Biochemist: The target is a Roadblock/LAMTOR2 domain-containing protein from a Patescibacteria bacterium, possibly just one domain of it. The binder is an antibody Fv.

Target sequence: MNQEAKEKKEKFQKIILSIITELIEPKKICVIVLANGRYVGIKTTEKDEEKLLKDGLFNNIKKTIVDISNKIYGKGTVTINLRGTF

Starting binder: VH: EVKLVESGGGLVKLGGSLKLSCAASGFNFNKYGFSWVRQTPEKRLELVAAITLYSNTIYYPDTVKGLFTISRDNAKNTLYLQMSRLKSEDTALYYCTRRQNKENIFIYTAYWGQGTSVTVSS VL: DIVLTQSTSSLSASLGDRVTITCRASQDIIEFLSWYQQRPDGTVKLLIYYGSRLHSGVPSRFSGSGSGTDYSLTITNLEQEDIATYFCQQSEPAFRFTFGGGTKLEIK

The predicted pose of the binder on its target:
Amino acid sequence: MNQEAKEKKEKFQKIILSIITELIEPKKICVIVLANGRYVGIKTTEKDEEKLLKDGLFNNIKKTIVDISNKIYGKGTVTINLRGTF
Amino acid sequence: EVKLVESGGGLVKLGGSLKLSCAASGFNFNKYGFSWVRQTPEKRLELVAAITLYSNTIYYPDTVKGLFTISRDNAKNTLYLQMSRLKSEDTALYYCTRRQNKENIFIYTAYWGQGTSVTVSS
Amino acid sequence: DIVLTQSTSSLSASLGDRVTITCRASQDIIEFLSWYQQRPDGTVKLLIYYGSRLHSGVPSRFSGSGSGTDYSLTITNLEQEDIATYFCQQSEPAFRFTFGGGTKLEIK
């Protein structure tokens, strides 16, 4: 992985983490970015996953993540999944 | 209509304390995070503190960490900034700003109050 | 922290002119840049976010562009109400916003 790609990945992960932290303040969270920004996996606790899914919040977060991925990596299909719970 | 109204500014002596308030109306206060941004006499804008919708404290720059405390009272729709051990460099116009909400996640702030002036004198 | 530099601190132009205000970031901010207008009375309004998106209610004569470290705000057909100071601001990562030094626009 070249330095530019590593920097893009780390920046994208930090931004996603910052957004989620501001919105729900998770006890434990892991954000994984793969496929040059085309895949985002999010893993958190059961309670925090419930916060994410309440009131359509996760759908709004997904829209924002797609927008950010397009800015960093160019337009493309982005898959965003919850990866189970801790 | 989104409204943010700051108050509590004034003249304060070196080493003194002051508590700023920001009264919010026109939206559901509980759905948003908030920030205090100050403008120095040199016209520089600086983020002073930020708070999430679930937490009382998120970010302080090193210059005010341990001296300023951001807090919120969701029942009163009010944001606060407690300032302690004030220094001359804390003289500024202090703005209350609304950050993001659960329905519309923004990485910027669209809504600012009018500001409240703080002057620290010897 | 990410430093934003607005190399022009003051700018004079005539009504109807086109002006461009620049903002350079100390590192790649991936278009997470916003532009604010501060009027002489101190009121602050968001103009542009995500580098180029026009905030609701902002006249289309305002536009934003740029990528990487180099960004600009363009105002066409200058009007009297455009007398203001314009600040860029970056939001990467959240909670550590930094601002440019501002560009004061005067209309002669």

Where is the site?

Structural biologist: Mainly on helical stretches from Lys11 to Leu23 and Asn60 to Ile72, plus the loop around Glu25. Target residues have no prefix, while H: and L: mark the binder's heavy and light chains, each numbered sequentially. Every structure and binding outcome here is predicted, and none is measured.

Biochemist: The first round combines H:Arg99Tyr and H:Glu103Thr. The arginine forms a salt bridge with Glu22, and the glutamate grazes Asn60. Should this bind worse than the start?

Structural biologist: Yes, far worse in the prediction, with no reliable pose. Losing the charge pair is a plausible cause, though the substitutions are not separated.

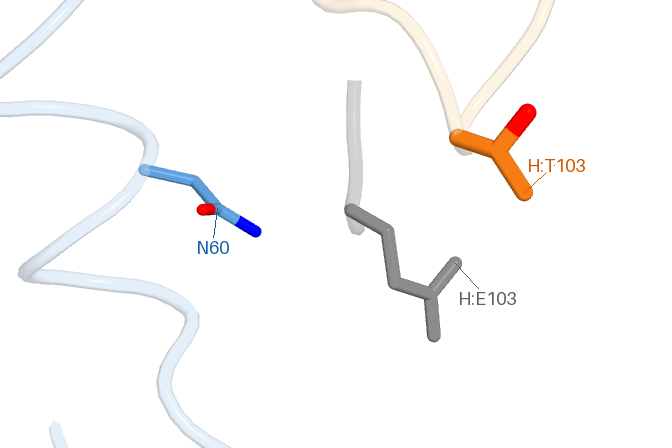
H:Glu103Thr near Asn60, with old side chains gray, new ones orange and target residues blue. These views use one predicted model apiece and draw its polar contacts as dashes; a bond that most other predictions lack is treated as absent in the text.

Biochemist: Next come L:Asp28Glu and L:Arg53Tyr. The aspartate has a backbone hydrogen bond with Lys11, and the arginine pairs with Asp67, close to Lys71. Better or worse?

Structural biologist: Worse; predicted binding drops and the pose is uncertain. Tyrosine would remove repulsion from Lys71, but also the salt bridge.

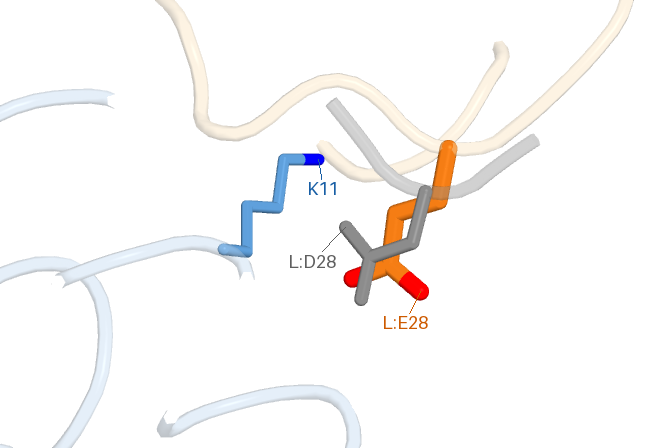
L:Asp28Glu beside Lys11.

Biochemist: H:Leu53 rests on Leu23, and L:Glu31 pairs with Lys71. Do H:Leu53Thr and L:Glu31Arg improve or spoil binding?

Structural biologist: They are predicted to spoil it. The binder cannot be placed reliably, perhaps because arginine turns attraction to Lys71 into repulsion.

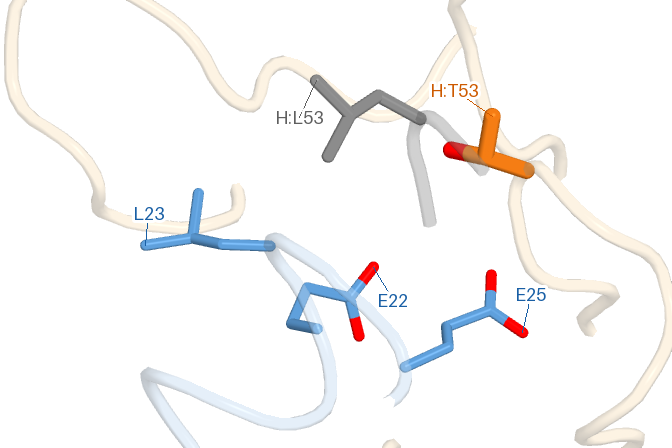
H:Leu53Thr with Glu22, Leu23 and Glu25.

Biochemist: H:Tyr54 lies against Leu23, Ile24 and Glu25, and L:Ile30 against Lys11, Lys71 and Ile72. What happens to affinity with H:Tyr54Leu and L:Ile30Thr?

Structural biologist: Predicted affinity falls sharply, and no clear pose emerges. Threonine may cover Ile72 and the lysines' hydrocarbon stems less well.

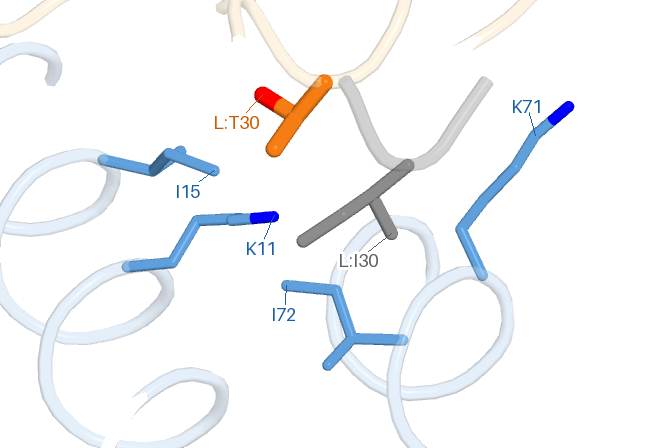
L:Ile30Thr with Lys11, Ile15, Lys71 and Ile72.

Biochemist: Categorise H:Thr52Ile, H:Ile105Phe and L:Phe32Tyr together. The threonine hydrogen-bonds to Glu25 and touches Glu22; the isoleucine meets Leu23, Asn60 and Ile61; the phenylalanine covers Ile15 and Ile68.

Structural biologist: Affinity-reducing in the model, with the pose unresolved. A lost hydrogen-bonding hydroxyl, added bulk or a new hydroxyl among nonpolar residues could each contribute.

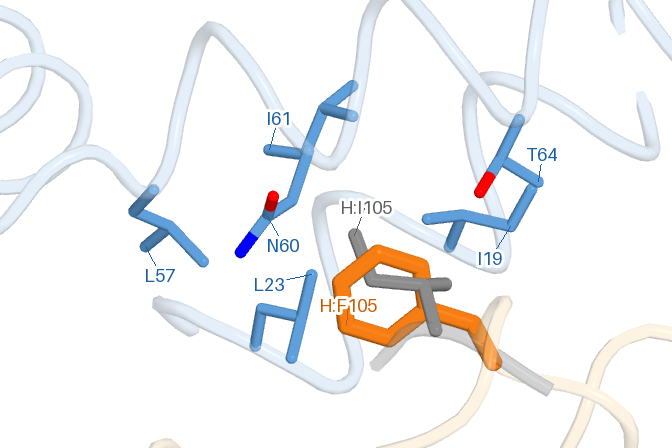
H:Ile105Phe near Leu23, Asn60, Ile61 and Thr64.

Biochemist: H:Asn104 brushes Asn60, L:Ile29 brushes Lys11, and L:Tyr50 leans on Lys71. Should H:Asn104Gln, L:Ile29Asp and L:Tyr50Asn weaken binding?

Structural biologist: Yes, greatly, and the prediction finds no dependable pose. Asparagine may be too short to replace the ring, and aspartate could unsettle the binder's loop.

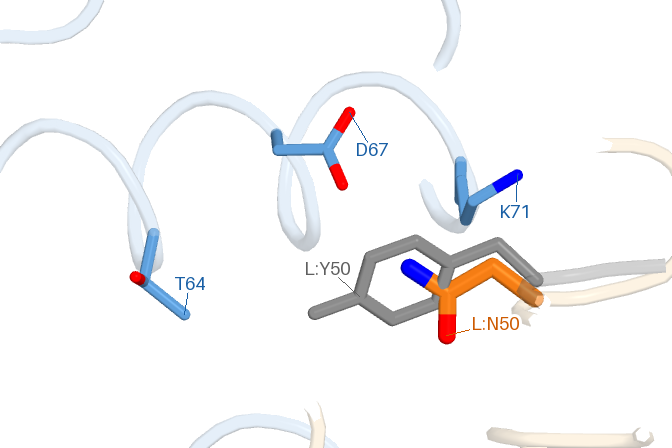
L:Tyr50Asn overlaid on the earlier pose, with Thr64, Asp67 and Lys71.

Biochemist: Now H:Thr52Ile comes with H:Ile107Gln. The threonine bonds to Glu25, while H:Ile107 has no stable contact. Does this bind better or worse?

Structural biologist: Much worse, as computed, with no trustworthy pose. Both variants carrying H:Thr52Ile suffer, suggesting the hydroxyl matters, but neither isolates it.

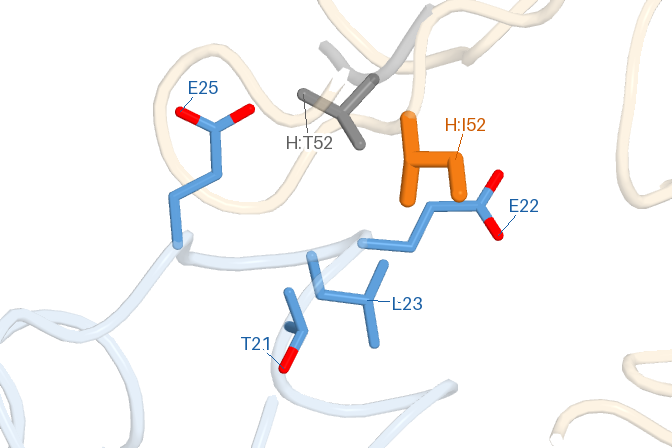
H:Thr52Ile overlaid on the earlier pose, near Glu22 and Glu25.

Biochemist: L:Pro93 just reaches Ser18, and L:Ala94 sits against it. Do L:Pro93Ile and L:Ala94Ile help or harm?

Structural biologist: They improve predicted binding and are carried forward as the best design so far. L:Ile93 meets Lys14, and L:Ile94 spans Ser18 and Glu22, although H:Tyr54 loses Ile24. The larger side chains probably fill space along the helix.

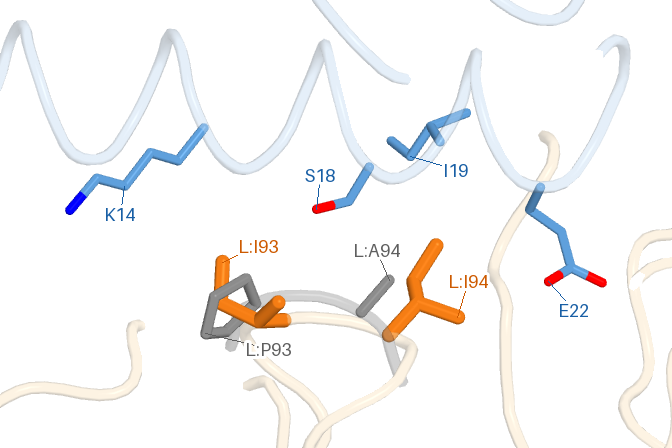
L:Pro93Ile and L:Ala94Ile with Lys14, Ser18, Ile19 and Glu22.

Biochemist: In that design, H:Tyr54 touches Leu23, H:Arg99 pairs with Glu22, and L:Ile30 contacts Ile15 and Ile72. What do H:Tyr54His, H:Arg99His and L:Ile30Arg do to affinity?

Structural biologist: Modelled affinity falls steeply, leaving the pose in doubt. Mostly neutral histidine is a poor salt-bridge partner, and arginine brings positive charge to a nonpolar patch edged by lysines.

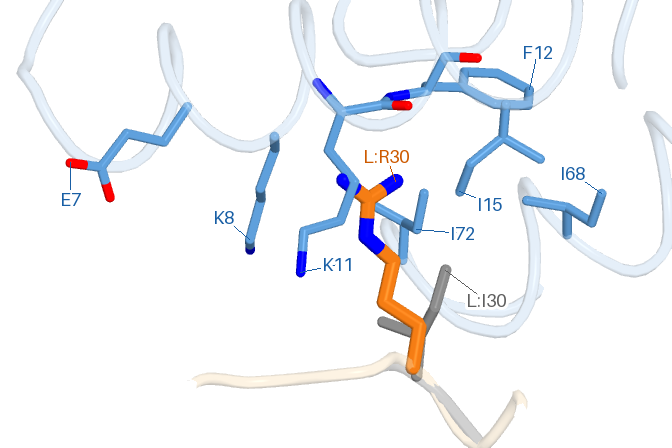
L:Ile30Arg overlaid on the earlier pose, near Lys11, Ile15, Ile68 and Ile72.

Biochemist: H:Leu53 now only skims Glu22 and Leu23, while L:Phe95 lies on Glu22. How would you class H:Leu53Ala with L:Phe95His?

Structural biologist: Affinity-enhancing by prediction, so both join the best design so far. Neither new residue holds a steady contact, but H:Thr57 gains Thr21 and L:Ile30 gains Lys71. Less bulk may let the binder settle differently; the contacts give no firm explanation.

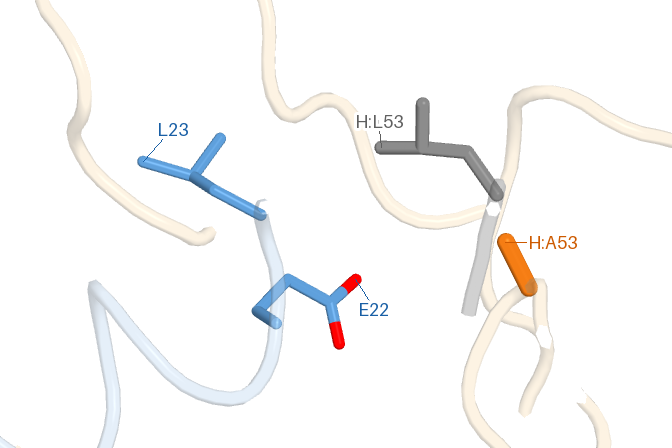
H:Leu53Ala with Glu22 and Leu23.

Biochemist: H:Phe106 presses on Thr64, and L:Tyr50 lies against Asp67 and Lys71, hydrogen-bonding to the aspartate. Should H:Phe106Ile with L:Tyr50Glu bind worse?

Structural biologist: Yes, far worse is the expectation. Neither replacement keeps a stable contact. The rings probably supply needed reach, and Asp67 may repel the glutamate.

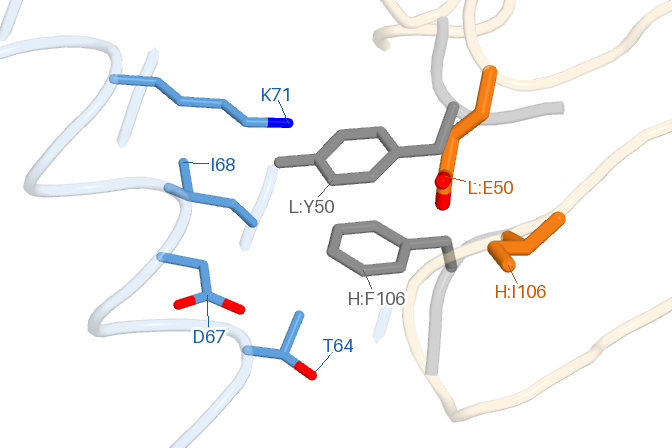
L:Tyr50Glu and H:Phe106Ile with Thr64, Asp67, Ile68 and Lys71.

Biochemist: H:Ile107 now contacts Ile19 and Glu22, and L:Glu31 still pairs with Lys71. Is H:Ile107Leu plus L:Glu31Tyr better or worse?

Structural biologist: Worse; modelled binding drops. Leucine loses those contacts, and tyrosine touches Lys71 without a salt bridge. Gains elsewhere, an H:Ser55 backbone bond with Glu25 and an L:Arg53 bridge to Asp67, apparently cannot compensate.

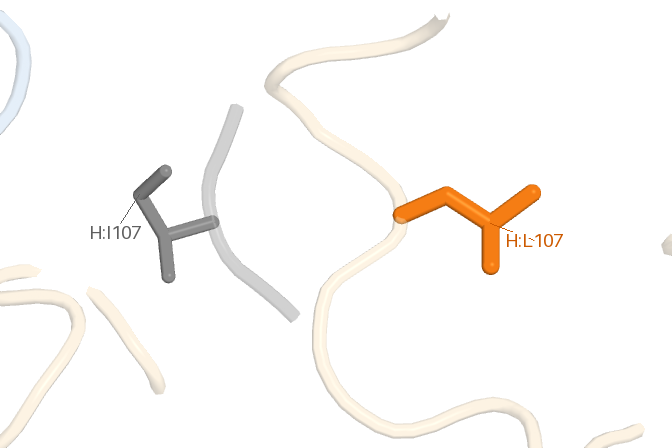
H:Ile107Leu, with the old binder overlaid on the new pose and no target residue close enough to draw.

Biochemist: H:Tyr59 has no lasting contact, and L:Ile94 rests on Glu22. Do H:Tyr59Met and L:Ile94Lys improve or spoil things?

Structural biologist: They badly spoil predicted binding, and no convincing pose remains. Lysine might seem suited to Glu22, but nonpolar packing may matter more here, or the tyrosine may support its own loop.

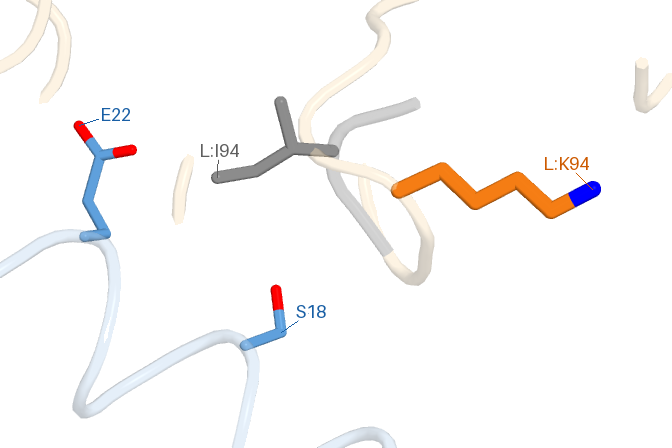
L:Ile94Lys with Ser18 and Glu22.

Biochemist: H:Asn101 grazes Leu23, L:Asp28 keeps its backbone bond with Lys11, and L:Phe32 covers Ile15 and Ile68. What happens with H:Asn101Asp, L:Asp28Ala and L:Phe32Val?

Structural biologist: Computed affinity plunges, and the placement is unreliable. Valine probably cannot span both isoleucines, and both other substitutions could worsen the charge match.

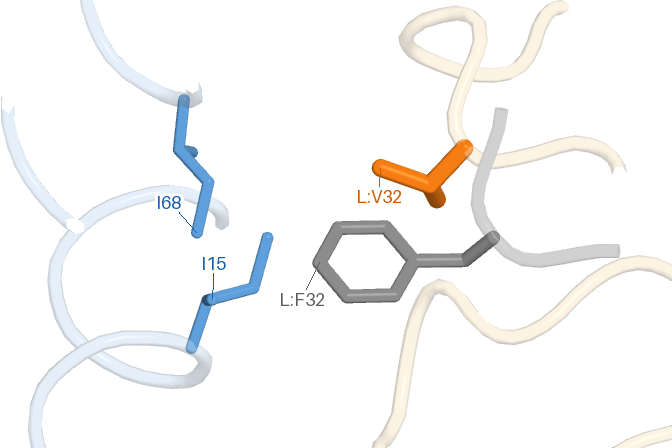
L:Phe32Val with Ile15 and Ile68.

Biochemist: Categorise H:Thr52Tyr, H:Tyr54Lys and L:Tyr50Asn. The threonine bonds to Glu25, H:Tyr54 touches Ile24 and Glu25, and L:Tyr50 engages Asp67 and Lys71.

Structural biologist: Strongly affinity-reducing in the prediction, without a settled pose. Tyrosine may crowd the threonine's place beside Glu25, and L:Tyr50 again loses its ring.

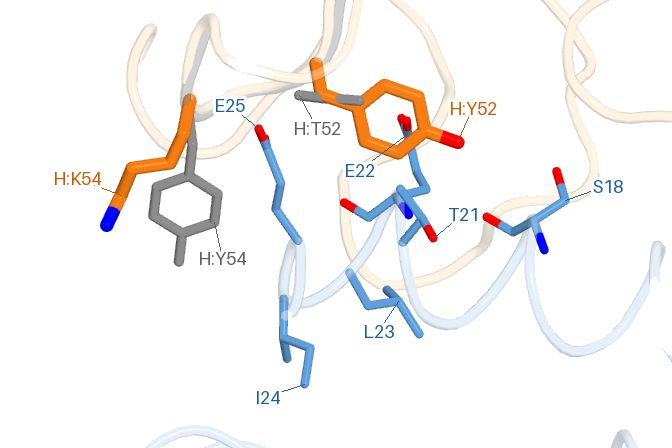
H:Tyr54Lys and H:Thr52Tyr overlaid on the earlier pose, near Glu22, Ile24 and Glu25.

Biochemist: H:Arg99 bridges to Glu22, and H:Asn104 now has a backbone hydrogen bond with Thr64. Should H:Arg99Lys with H:Asn104Asp bind worse?

Structural biologist: Yes, predicted binding is far weaker. Lysine keeps the bridge, but aspartate loses Thr64, H:Ile105 loses Asn60, and H:Ile107 loses Glu22. H:Tyr108 and L:His95 gain Glu22, and L:Tyr50 bonds to Lys71. The heavy-chain loop seems to shift, so keeping the salt bridge is not enough.

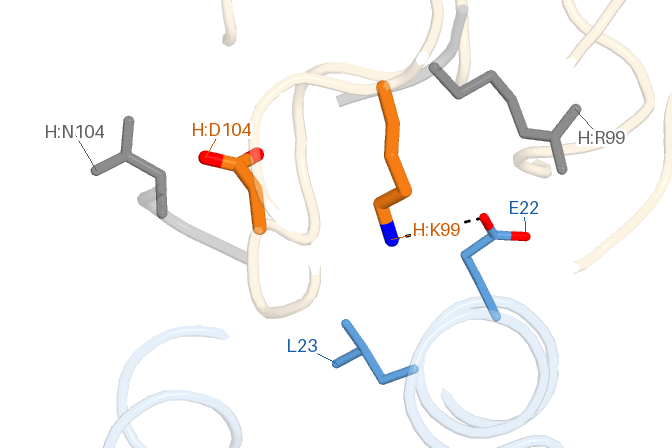
H:Arg99Lys and H:Asn104Asp with Glu22 and Leu23.

Biochemist: H:Asn56 has a backbone bond with Glu25; H:Ile105 contacts Leu23, Asn60, Ile61 and Thr64; L:His95 has no steady partner. Are H:Asn56Arg, H:Ile105Ser and L:His95Gln better or worse together?

Structural biologist: Better; predicted binding improves, making this the best design so far. Arginine keeps that bond, adds one to Glu25's backbone and lies along Glu25 and Lys27, despite nearby Lys51. Glutamine hydrogen-bonds to Glu22 and Ser18's backbone, while serine only brushes the target. H:Ser55 gains a backbone bond with Glu25, and L:Tyr50 trades packing on Lys71 for a hydrogen bond. The polar gains plausibly outweigh the lost packing.

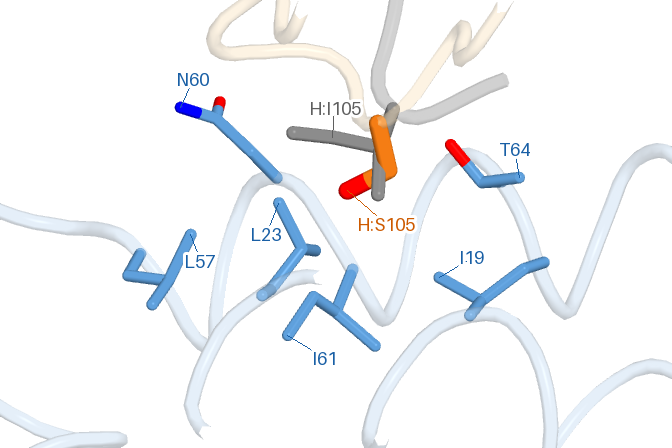
H:Ile105Ser near Leu23, Asn60, Ile61 and Thr64.

Biochemist: H:Tyr54 and H:Ser55 both have backbone bonds with Glu25, which the tyrosine also leans on; H:Tyr108 lacks a stable contact. Do H:Tyr54Arg, H:Ser55Gly and H:Tyr108Gly help or harm?

Structural biologist: Seemingly neither; predicted binding is about the same, so they are not kept. The backbone bonds survive, which may explain the tolerance, and arginine still lies on Glu25, though near Lys51. L:Ile93 gains Ser18, while packing on Ile19, Glu22 and Leu23 thins.

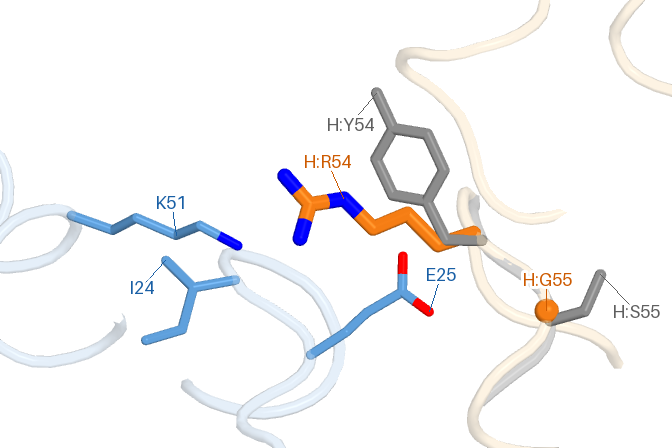
H:Tyr54Arg and H:Ser55Gly with Ile24, Glu25 and Lys51.

Biochemist: Which design is best overall?

Structural biologist: The one carrying H:Leu53Ala, H:Asn56Arg, H:Ile105Ser, L:Pro93Ile, L:Ala94Ile and L:Phe95Gln. It is predicted to bind far better than the start, with a confidently modelled interface.

Final binder: VH: EVKLVESGGGLVKLGGSLKLSCAASGFNFNKYGFSWVRQTPEKRLELVAAITAYSRTIYYPDTVKGLFTISRDNAKNTLYLQMSRLKSEDTALYYCTRRQNKENSFIYTAYWGQGTSVTVSS VL: DIVLTQSTSSLSASLGDRVTITCRASQDIIEFLSWYQQRPDGTVKLLIYYGSRLHSGVPSRFSGSGSGTDYSLTITNLEQEDIATYFCQQSEIIQRFTFGGGTKLEIK

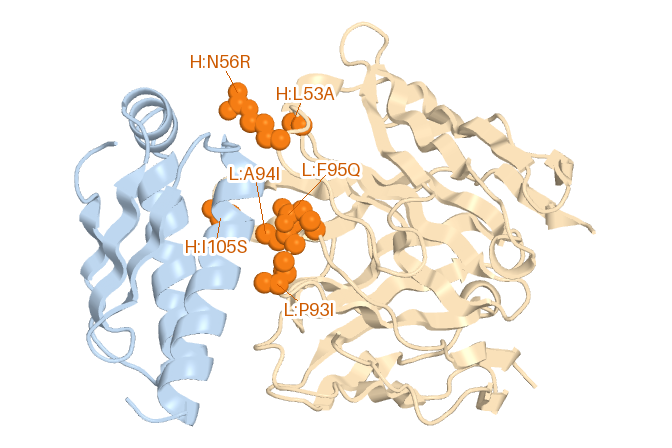
The final complex, with the target pale blue, the binder pale orange and changed side chains as orange spheres.

Biochemist: So what does this target want from a binder?

Structural biologist: The predictions favor complementary charges, with H:Arg99 at Glu22, L:Glu31 at Lys71 and L:Glu92 at Lys11. Glu25 is held by the hydroxyl of H:Thr52 and backbone bonds from H:Ala53 through H:Arg56. Nonpolar side chains suit the helix faces: L:Ile30 on Ile72, L:Phe32 on Ile15 and Ile68, H:Ile107 on Ile19 and Leu23, and L:Ile93 and L:Ile94 between Lys14 and Glu22. L:Tyr50, L:Gln95 and H:Asn104 add hydrogen bonds, while H:53 and H:105 can be small.

They disfavor replacing H:Arg99, L:Glu31 or H:Thr52, removing the rings at L:32 and L:50, and putting polar or charged residues at L:30 or L:94. Since every substitution comes with others, these single-position preferences remain inferences.